The target is an Xre/MbcA/ParS-like antitoxin protein with a toxin-binding domain, from Neiella; the sequence shown may be one domain of it: MDHYKSIFELARKVLGDRRLAESWMTTKLASLNNQTPEELLKSSANGHKELEGYLSNMLDVMCGAK
The binder is a nanobody, a single antibody domain that makes contact mainly through its CDR loops. The starting design is: QVQLVETGGGLVQPGGSLKLSCAASGSSFRLLNLGWYRQAPGKQRELVATMSADGSTNSEDSVKGRFTISRDNAKNTVYLQMNSLKPEDTAVYYCNAGHLLFPSTSYWGQGTQVTVSS

Modelled complex:
Amino acid sequence: MDHYKSIFELARKVLGDRRLAESWMTTKLASLNNQTPEELLKSSANGHKELEGYLSNMLDVMCGAK
Amino acid sequence: QVQLVETGGGLVQPGGSLKLSCAASGSSFRLLNLGWYRQAPGKQRELVATMSADGSTNSEDSVKGRFTISRDNAKNTVYLQMNSLKPEDTAVYYCNAGHLLFPSTSYWGQGTQVTVSS
Repeated sequence: MDHYKSIFELARKVLGDRRLAESWMTTKLASLNNQTPEELLKSSANGHKELEGYLSNMLDVMCGAK
Repeated sequence: QVQLVETGGGLVQPGGSLKLSCAASGSSFRLLNLGWYRQAPGKQRELVATMSADGSTNSEDSVKGRFTISRDNAKNTVYLQMNSLKPEDTAVYYCNAGHLLFPSTSYWGQGTQVTVSS
């Protein structure tokens, strides 16, 4: 599976907007050692799992579980 | 990316009540940490109340028991219920948001005037 496409679609689901998901994929995040999600996917074999966990936590917030 | 619009300000007598609304446009309202700030003429902007994305709230001592922050996720709106208003509460009230997925960015509304006067 294309990890970029998978993470992008998850981000789009969380954010509800394609342009926001595009923006997030290129946003440097301190929690990712000042890497963007796109950079992390290219630089780390485990990057997609880290990003899935990150976005899954945000989905939990959106559903009121936190 | 997030736009905030405050409404509900106005002139009210001491002891009166107002309810401020802040409508957020954009997406992912549930991912916003929300706050209300106020600025009186010649003073620095000060925090009034906050609501974290998880629903936790906090308010400054000077407004505790009088002001209540709440949110309606279905309407993408955060509220500030202000009771027992005093002349010292006179200020421009601003809505503020931080987005959990964009933590370096803060969003502000343009403010709504609250005036408490006889």

Residue numbers run sequentially along each chain as shown. Structures and outcomes alike come from a structural model: they are likely, but nobody has verified them at the bench.

The site on the target is mostly helical and mostly greasy. Val14, Leu15, Leu20, Ser23, Trp24, Tyr54, Leu55, Met58, Val61 and Met62 lie in helices, while Gly16, Asp17, Thr27 and Leu29 sit in loops. Two binder loops cover it in the starting design. In CDR1, the side chains of Ser27 and Ser28 hydrogen-bond to the backbone of target Leu15, Arg30 reaches Met62, and Leu31 lies against Met58, Val61 and Met62. In CDR3, Leu100 touches Met58, Leu101 fills the middle of the site, Phe102 covers Leu15, Ser23, Trp24 and Thr27, and Pro103 meets Leu29.

Each mutant below is compared with the working design, meaning the best design up to that point. At the outset that is the starting design.

## Mutant 1: L31F

In terms of binding, the swap L31F is predicted to be a step backward from the working design. Leu31, in the binder's CDR1, nestles against target Met58, Val61 and Met62. With Phe31 the model no longer settles on a reliable placement, so there are no new contacts to read. The likely reason is size and shape: a flat, bulky ring may not fit where a compact leucine does. Leu31 stays.

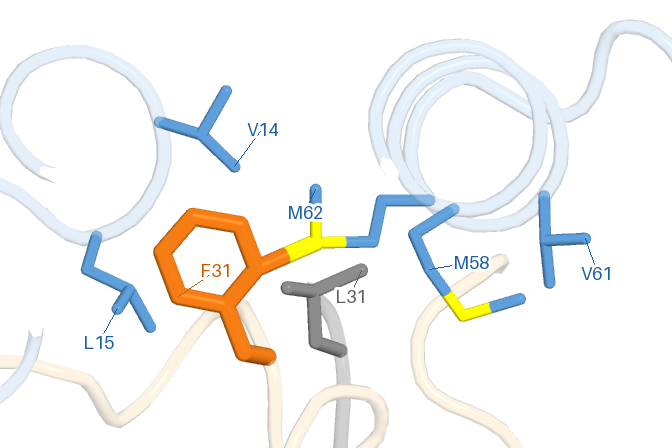
Close-up of L31F, with the old side chain in gray, the new one in orange and target residues including Met58, Val61 and Met62 in blue. The close-ups each come from a single predicted structure, whose polar contacts are dashed; the description keeps to bonds found in a majority of the models.

## Mutant 2: L101I

With the working design as the baseline, L101I is predicted to lower affinity for the target. Leu101 is the central CDR3 residue, touching Val14, Leu15, Trp24, Tyr54, Leu55 and Met58 of the target, and its own backbone hydrogen-bonds to Trp24. Ile101 leaves the model without a dependable pose. Isoleucine is just as greasy as leucine, so shape is the better suspect: it branches right next to the backbone, which may suit this crowded spot poorly. Leu101 is kept.

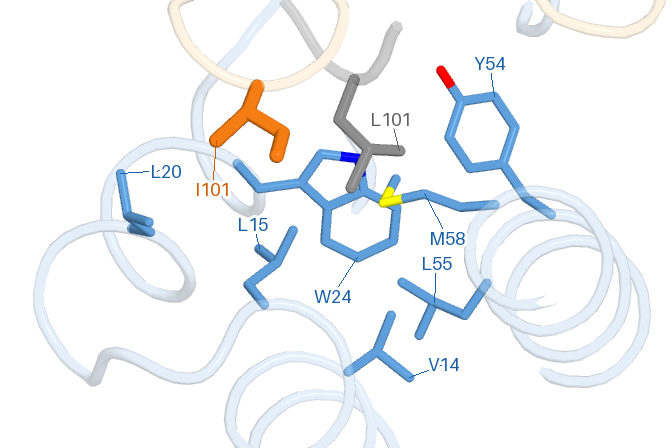
Close-up of L101I beside target residues Leu15, Trp24, Tyr54 and Met58.

## Mutant 3: S27E

Per the model, S27E probably impairs recognition of the target. Ser27 sits in CDR1, where its small side chain hydrogen-bonds to the backbone of target Leu15. Once Glu27 replaces it, the predicted complex loses its definition. Glutamate is larger and negatively charged, and the site already includes an acidic residue, Asp17, so unfavorable charge is a plausible but unproven cause. The working design keeps Ser27.

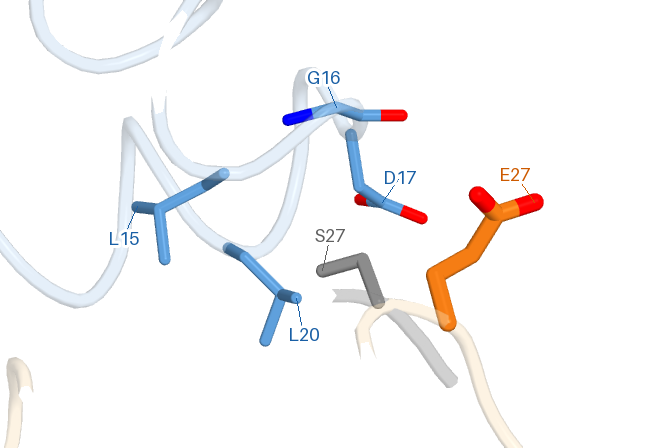
Close-up of S27E, with target residues Leu15, Gly16, Asp17 and Leu20 drawn.

## Mutant 4: S28I

In this binder, S28I is expected to reduce binding. Ser28, next along CDR1, also uses its side chain to hydrogen-bond to the backbone of target Leu15. Ile28 cannot make such a bond, and the model finds no trustworthy arrangement for the mutant. The inference is that a purely greasy, branched side chain is out of place at this polar contact. Ser28 remains.

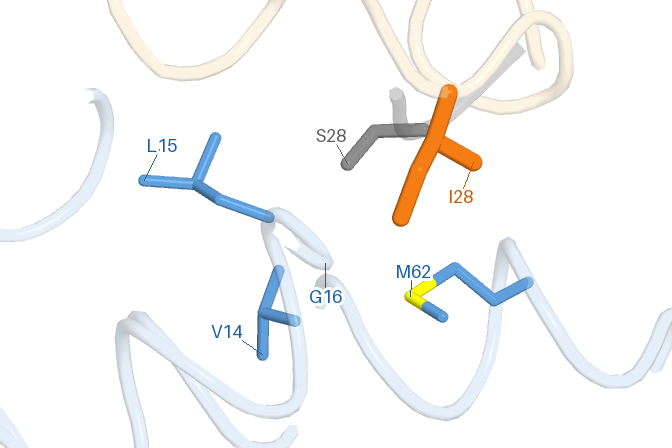
Close-up of S28I near target residues Val14, Leu15, Gly16 and Met62.

## Mutant 5: L31D

With L31D applied, binding to the target is presumably reduced. This swap returns to Leu31 and its greasy neighbors on the target, Met58, Val61 and Met62. Asp31 is shorter and negatively charged, and the model cannot place the mutant with confidence. A charge has little to gain among such side chains and would probably pay a price for being buried there. The working design is unchanged.

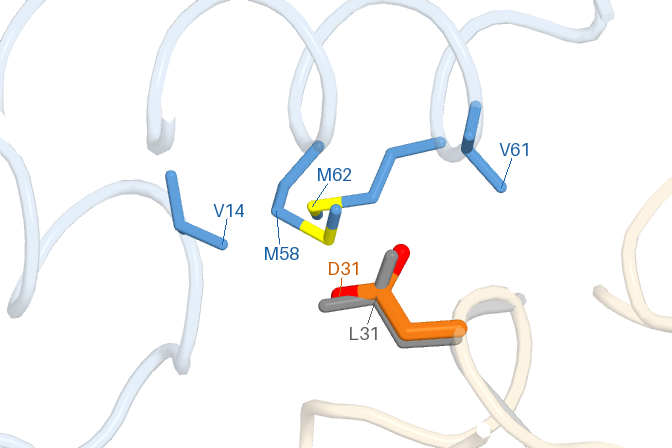
Close-up of L31D, the variant laid onto the earlier design's pose, with target residues Val14, Met58, Val61 and Met62.

## Mutant 6: S28Q

In terms of binding, S28Q is predicted to be neither a gain nor a loss relative to the working design. Ser28 gives up its side-chain hydrogen bond to the backbone of target Leu15, and Gln28 instead lies against Leu15 and Met62. The longer side chain probably makes up in contact surface what it loses in hydrogen bonding, while staying polar and uncharged. With no predicted advantage, the swap is not carried forward.

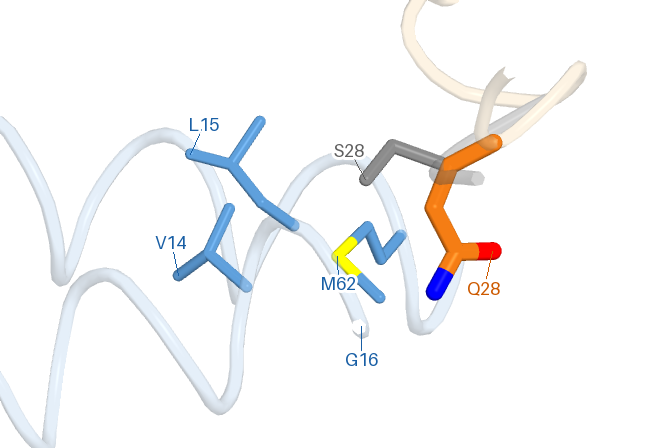
Close-up of S28Q, showing target residues Val14, Leu15, Gly16 and Met62.

## Mutant 7: H99V

With the working design as the baseline, H99V is predicted to lower affinity for the target. His99 sits at the edge of the CDR3 contact and only grazes target Leu15. With Val99 in place, the predicted pose becomes unreliable. So slight a contact does not explain the loss; the histidine may matter more to the binder's own loop than to the target, but the contacts cannot show that. His99 stays.

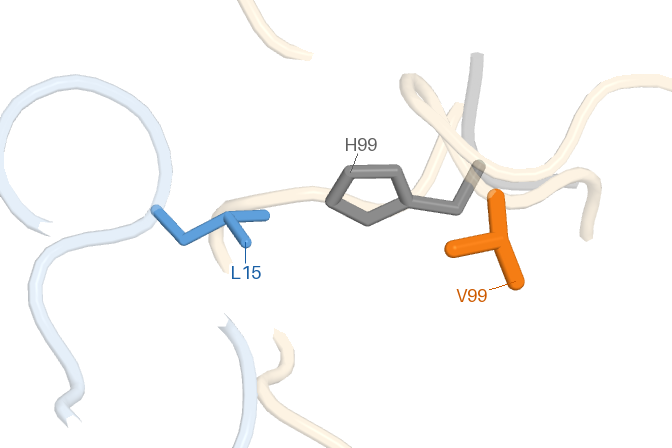
Close-up of H99V next to target residue Leu15.

## Mutant 8: L101M

Per the model, L101M probably enhances recognition of the target, and by a large margin. The swap returns to the center of CDR3. Met101 still touches Val14, Leu15, Trp24, Tyr54 and Met58 of the target, though it loses Leu55 and the backbone hydrogen bond to Trp24. The contact list is therefore shorter, not longer, and does not explain the gain by itself. A fair inference is that methionine, greasy but slender and flexible, settles among these side chains more easily than leucine. L101M becomes part of the working design.

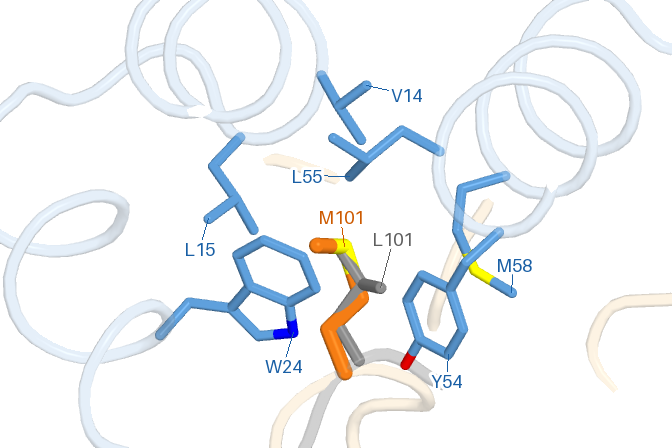
Close-up of L101M among target residues Val14, Leu15, Trp24, Tyr54, Leu55 and Met58.

## Mutant 9: S27A

In this binder, S27A is not expected to alter binding. Ser27 loses its side-chain hydrogen bond to the backbone of target Leu15, and Ala27 makes only glancing contact with Leu15, Gly16 and Leu20. That the prediction holds steady suggests this hydrogen bond contributes little on its own, perhaps because alanine is small enough to cause no trouble. The working design keeps serine.

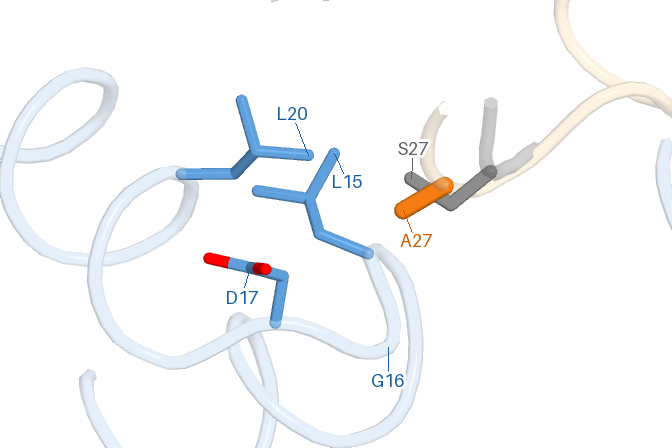
Close-up of S27A, with target residues Leu15, Gly16, Asp17 and Leu20.

## Mutant 10: S27R

With S27R applied, binding to the target is presumably maintained. The hydrogen bond from Ser27 to the backbone of Leu15 disappears again, and the long Arg27 rests on target Gly16 instead. A positive charge seems to be tolerated here where the negative charge of Glu27 is not, which fits the presence of Asp17 in the site, although no contact between the two is predicted. Ser27 is retained.

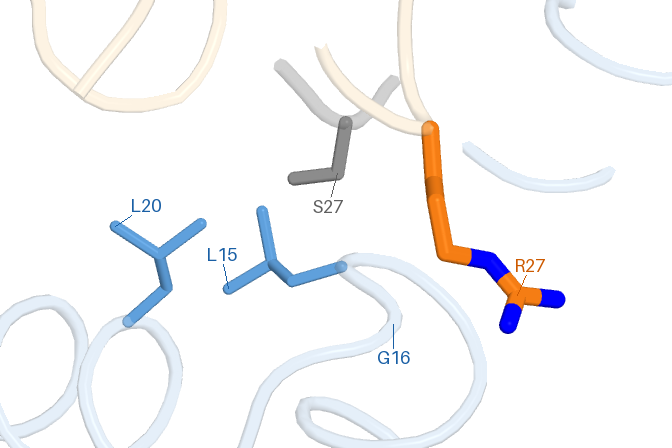
Close-up of S27R, with target residues Leu15, Gly16 and Leu20 in view.

## Mutant 11: A53K

In terms of binding, A53K is predicted to be neither a gain nor a loss relative to the working design. Ala53, in CDR2, only brushes target Val61, and Lys53 does the same. Elsewhere, Ser28 gains a backbone-to-backbone hydrogen bond with Leu15 and contact with Met62, yet the overall prediction does not move. The lysine probably stays largely in solvent, where its charge neither helps nor hurts. Ala53 stays.

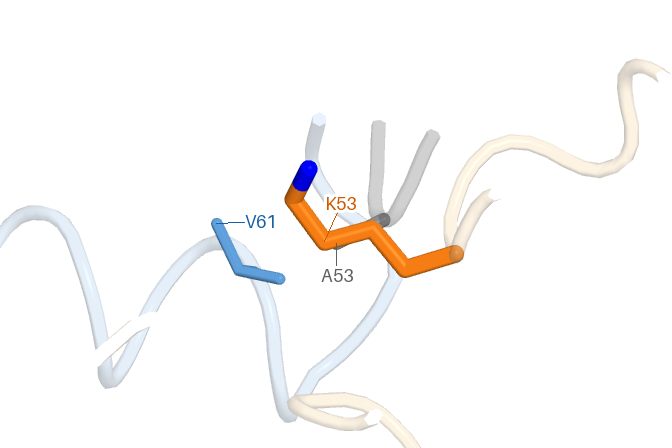
Close-up of A53K beside target residue Val61.

## Mutant 12: R30Q

With the working design as the baseline, R30Q is predicted to raise affinity for the target. In CDR1, the side chain of Arg30 hydrogen-bonds to the backbone of target Met62 and lies against that residue. Gln30 gives up the bond but keeps the contact. Ser28 again gains its backbone bond with Leu15 and its contact with Met62, but the same changes accompany A53K without any benefit, so they are not a sufficient explanation. Glutamine's lack of charge may simply suit the greasy surface around Met62 better. R30Q joins L101M in the working design.

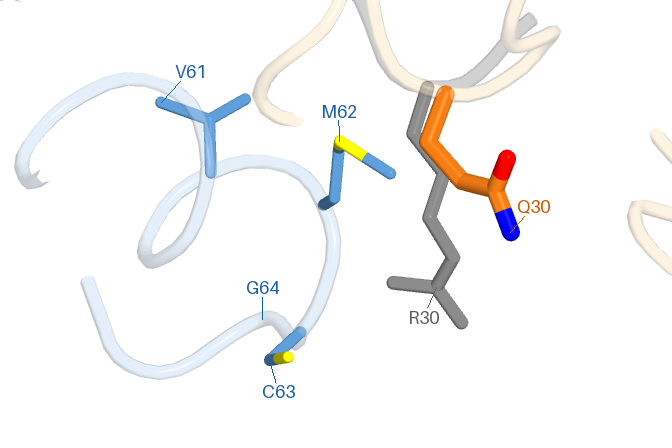
Close-up of R30Q, with target residues Val61, Met62, Cys63 and Gly64.

## Mutant 13: S28I

Per the model, S28I probably impairs recognition of the target, and badly. This is the swap of mutant 4, now made in the updated working design. Here the side chain of Ser28 hydrogen-bonds to the backbone of Val14, its backbone bonds with that of Leu15, and it touches Met62. With Ile28, no credible pose emerges. Isoleucine's inability to replace the side-chain hydrogen bond, together with its bulk, is again the likely problem. Ser28 stays.

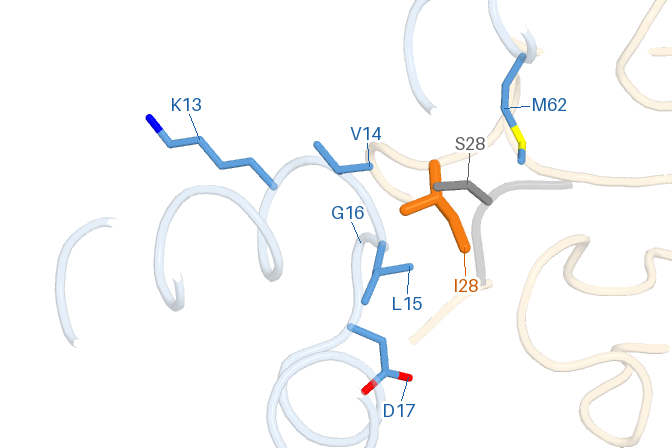
Close-up of S28I in the updated design, with target residues including Val14, Leu15 and Met62.

## Mutant 14: F102Y

In this binder, F102Y is expected to reduce binding sharply. Phe102, in CDR3, presses against target Leu15, Leu20, Ser23 and Trp24. Tyr102 keeps the aromatic ring and adds a single hydroxyl, yet the model loses its grip on the complex. A polar group pushed in among mostly greasy neighbors, with no partner to satisfy it, is the probable cause. The working design keeps phenylalanine.

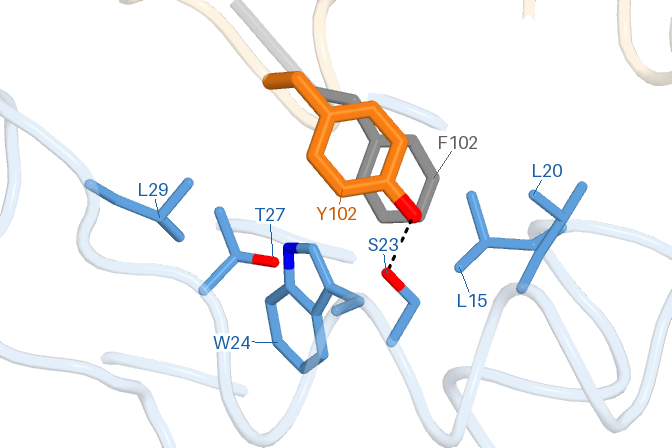
Close-up of F102Y, with target residues including Leu15, Leu20, Ser23 and Trp24.

## Mutant 15: H99K

With H99K applied, binding to the target is presumably much reduced. His99 still has only a marginal contact with target Leu15, and Lys99 yields no pose worth trusting. As with H99V, the contacts do not account for the size of the effect. Valine is greasy and lysine is charged, so neither property alone explains both results. His99 remains.

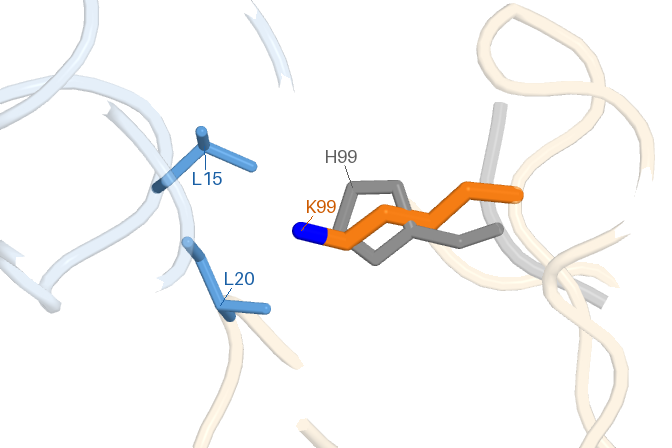
Close-up of H99K, the variant laid onto the earlier design's pose, with target residues Leu15 and Leu20.

## Mutant 16: S27V

In terms of binding, S27V is predicted to be a step backward from the working design. Ser27's hydrogen bond to the backbone of Leu15 goes, Val27 finds no lasting contact with the target, and neighboring Ser28 loses its backbone bond with Leu15. Since alanine does no predicted harm at this position, the missing serine bond is probably not the whole story; valine's branched, greasy shape may disturb the loop. Ser27 stays.

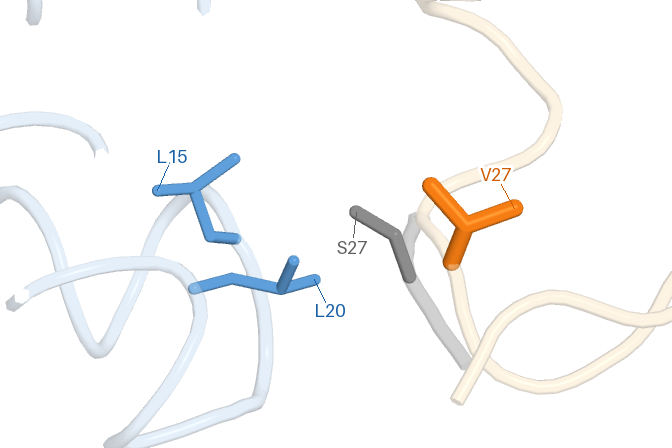
Close-up of S27V near target residues Leu15 and Leu20.

## Mutant 17: L31R

With the working design as the baseline, L31R is predicted to lower affinity for the target by a wide margin. Leu31 still lies against Met58, Val61 and Met62, and Arg31 leaves the model with no firm placement. A long, positively charged side chain probably fits this greasy patch no better than the negative charge of Asp31. Leucine is kept.

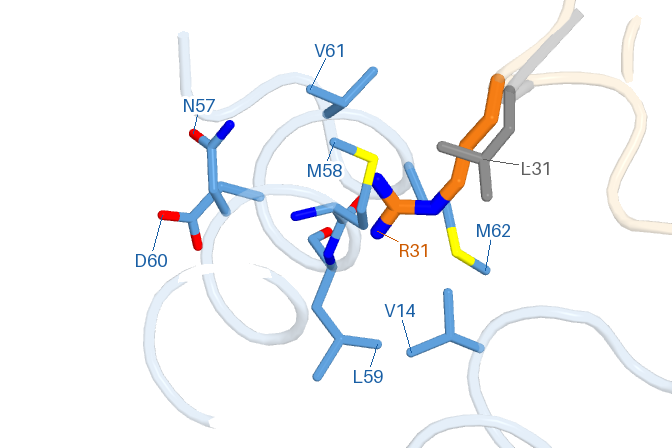
Close-up of L31R, the variant laid onto the earlier design's pose, with target residues including Met58, Val61 and Met62.

## Mutant 18: M101V

Per the model, M101V probably impairs recognition of the target severely. Met101 reaches Val14, Leu15, Trp24, Tyr54 and Met58. Val101 is shorter and branches next to the backbone, as isoleucine does, and no convincing pose survives the swap. Lost reach and stiffness together are the likely reason. Met101 stays.

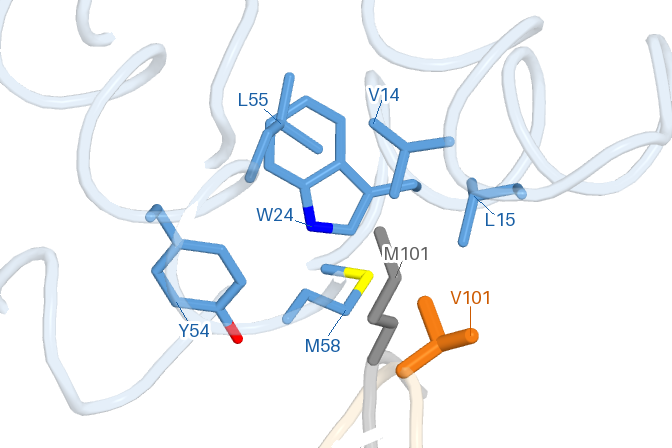
Close-up of M101V, with target residues Val14, Leu15, Trp24, Tyr54, Leu55 and Met58.

## The final design

The best design overall carries two swaps, L101M and R30Q, and is predicted to bind far better than the starting design. Confidence in its modelled interface is moderate. Its sequence is: QVQLVETGGGLVQPGGSLKLSCAASGSSFQLLNLGWYRQAPGKQRELVATMSADGSTNSEDSVKGRFTISRDNAKNTVYLQMNSLKPEDTAVYYCNAGHLMFPSTSYWGQGTQVTVSS

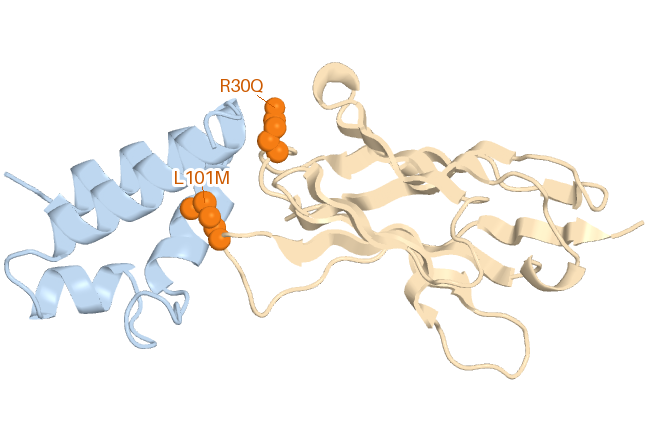
The whole final complex, with the target in pale blue, the binder in pale orange and the side chains that differ from the start as orange spheres.

## What this target wants from a binder

The predictions favor a greasy core held in place by a small polar edge. Position 101 matters most among the gains: it favors a long, flexible, greasy side chain, with methionine ahead of leucine, and disfavors isoleucine and valine. Position 102 favors a plain phenylalanine against Leu15, Leu20, Ser23 and Trp24; even one added hydroxyl is predicted to be costly. Position 31 favors leucine against Met58, Val61 and Met62, with phenylalanine and either charge best avoided.

Along the edge, position 28 favors a polar, uncharged residue: serine and glutamine are predicted to be equivalent, while isoleucine fails in both designs where it appears. Position 27 is more forgiving, accepting serine, alanine or arginine but not glutamate or valine. Position 30 favors glutamine over arginine beside Met62. Position 53 seems free to vary, at least between alanine and lysine. Position 99 is best left as histidine, though the contacts do not say why.

Two habits follow. Match shape as well as greasiness at the core, and do not judge a swap by its hydrogen bonds alone, because both predicted improvements give one up.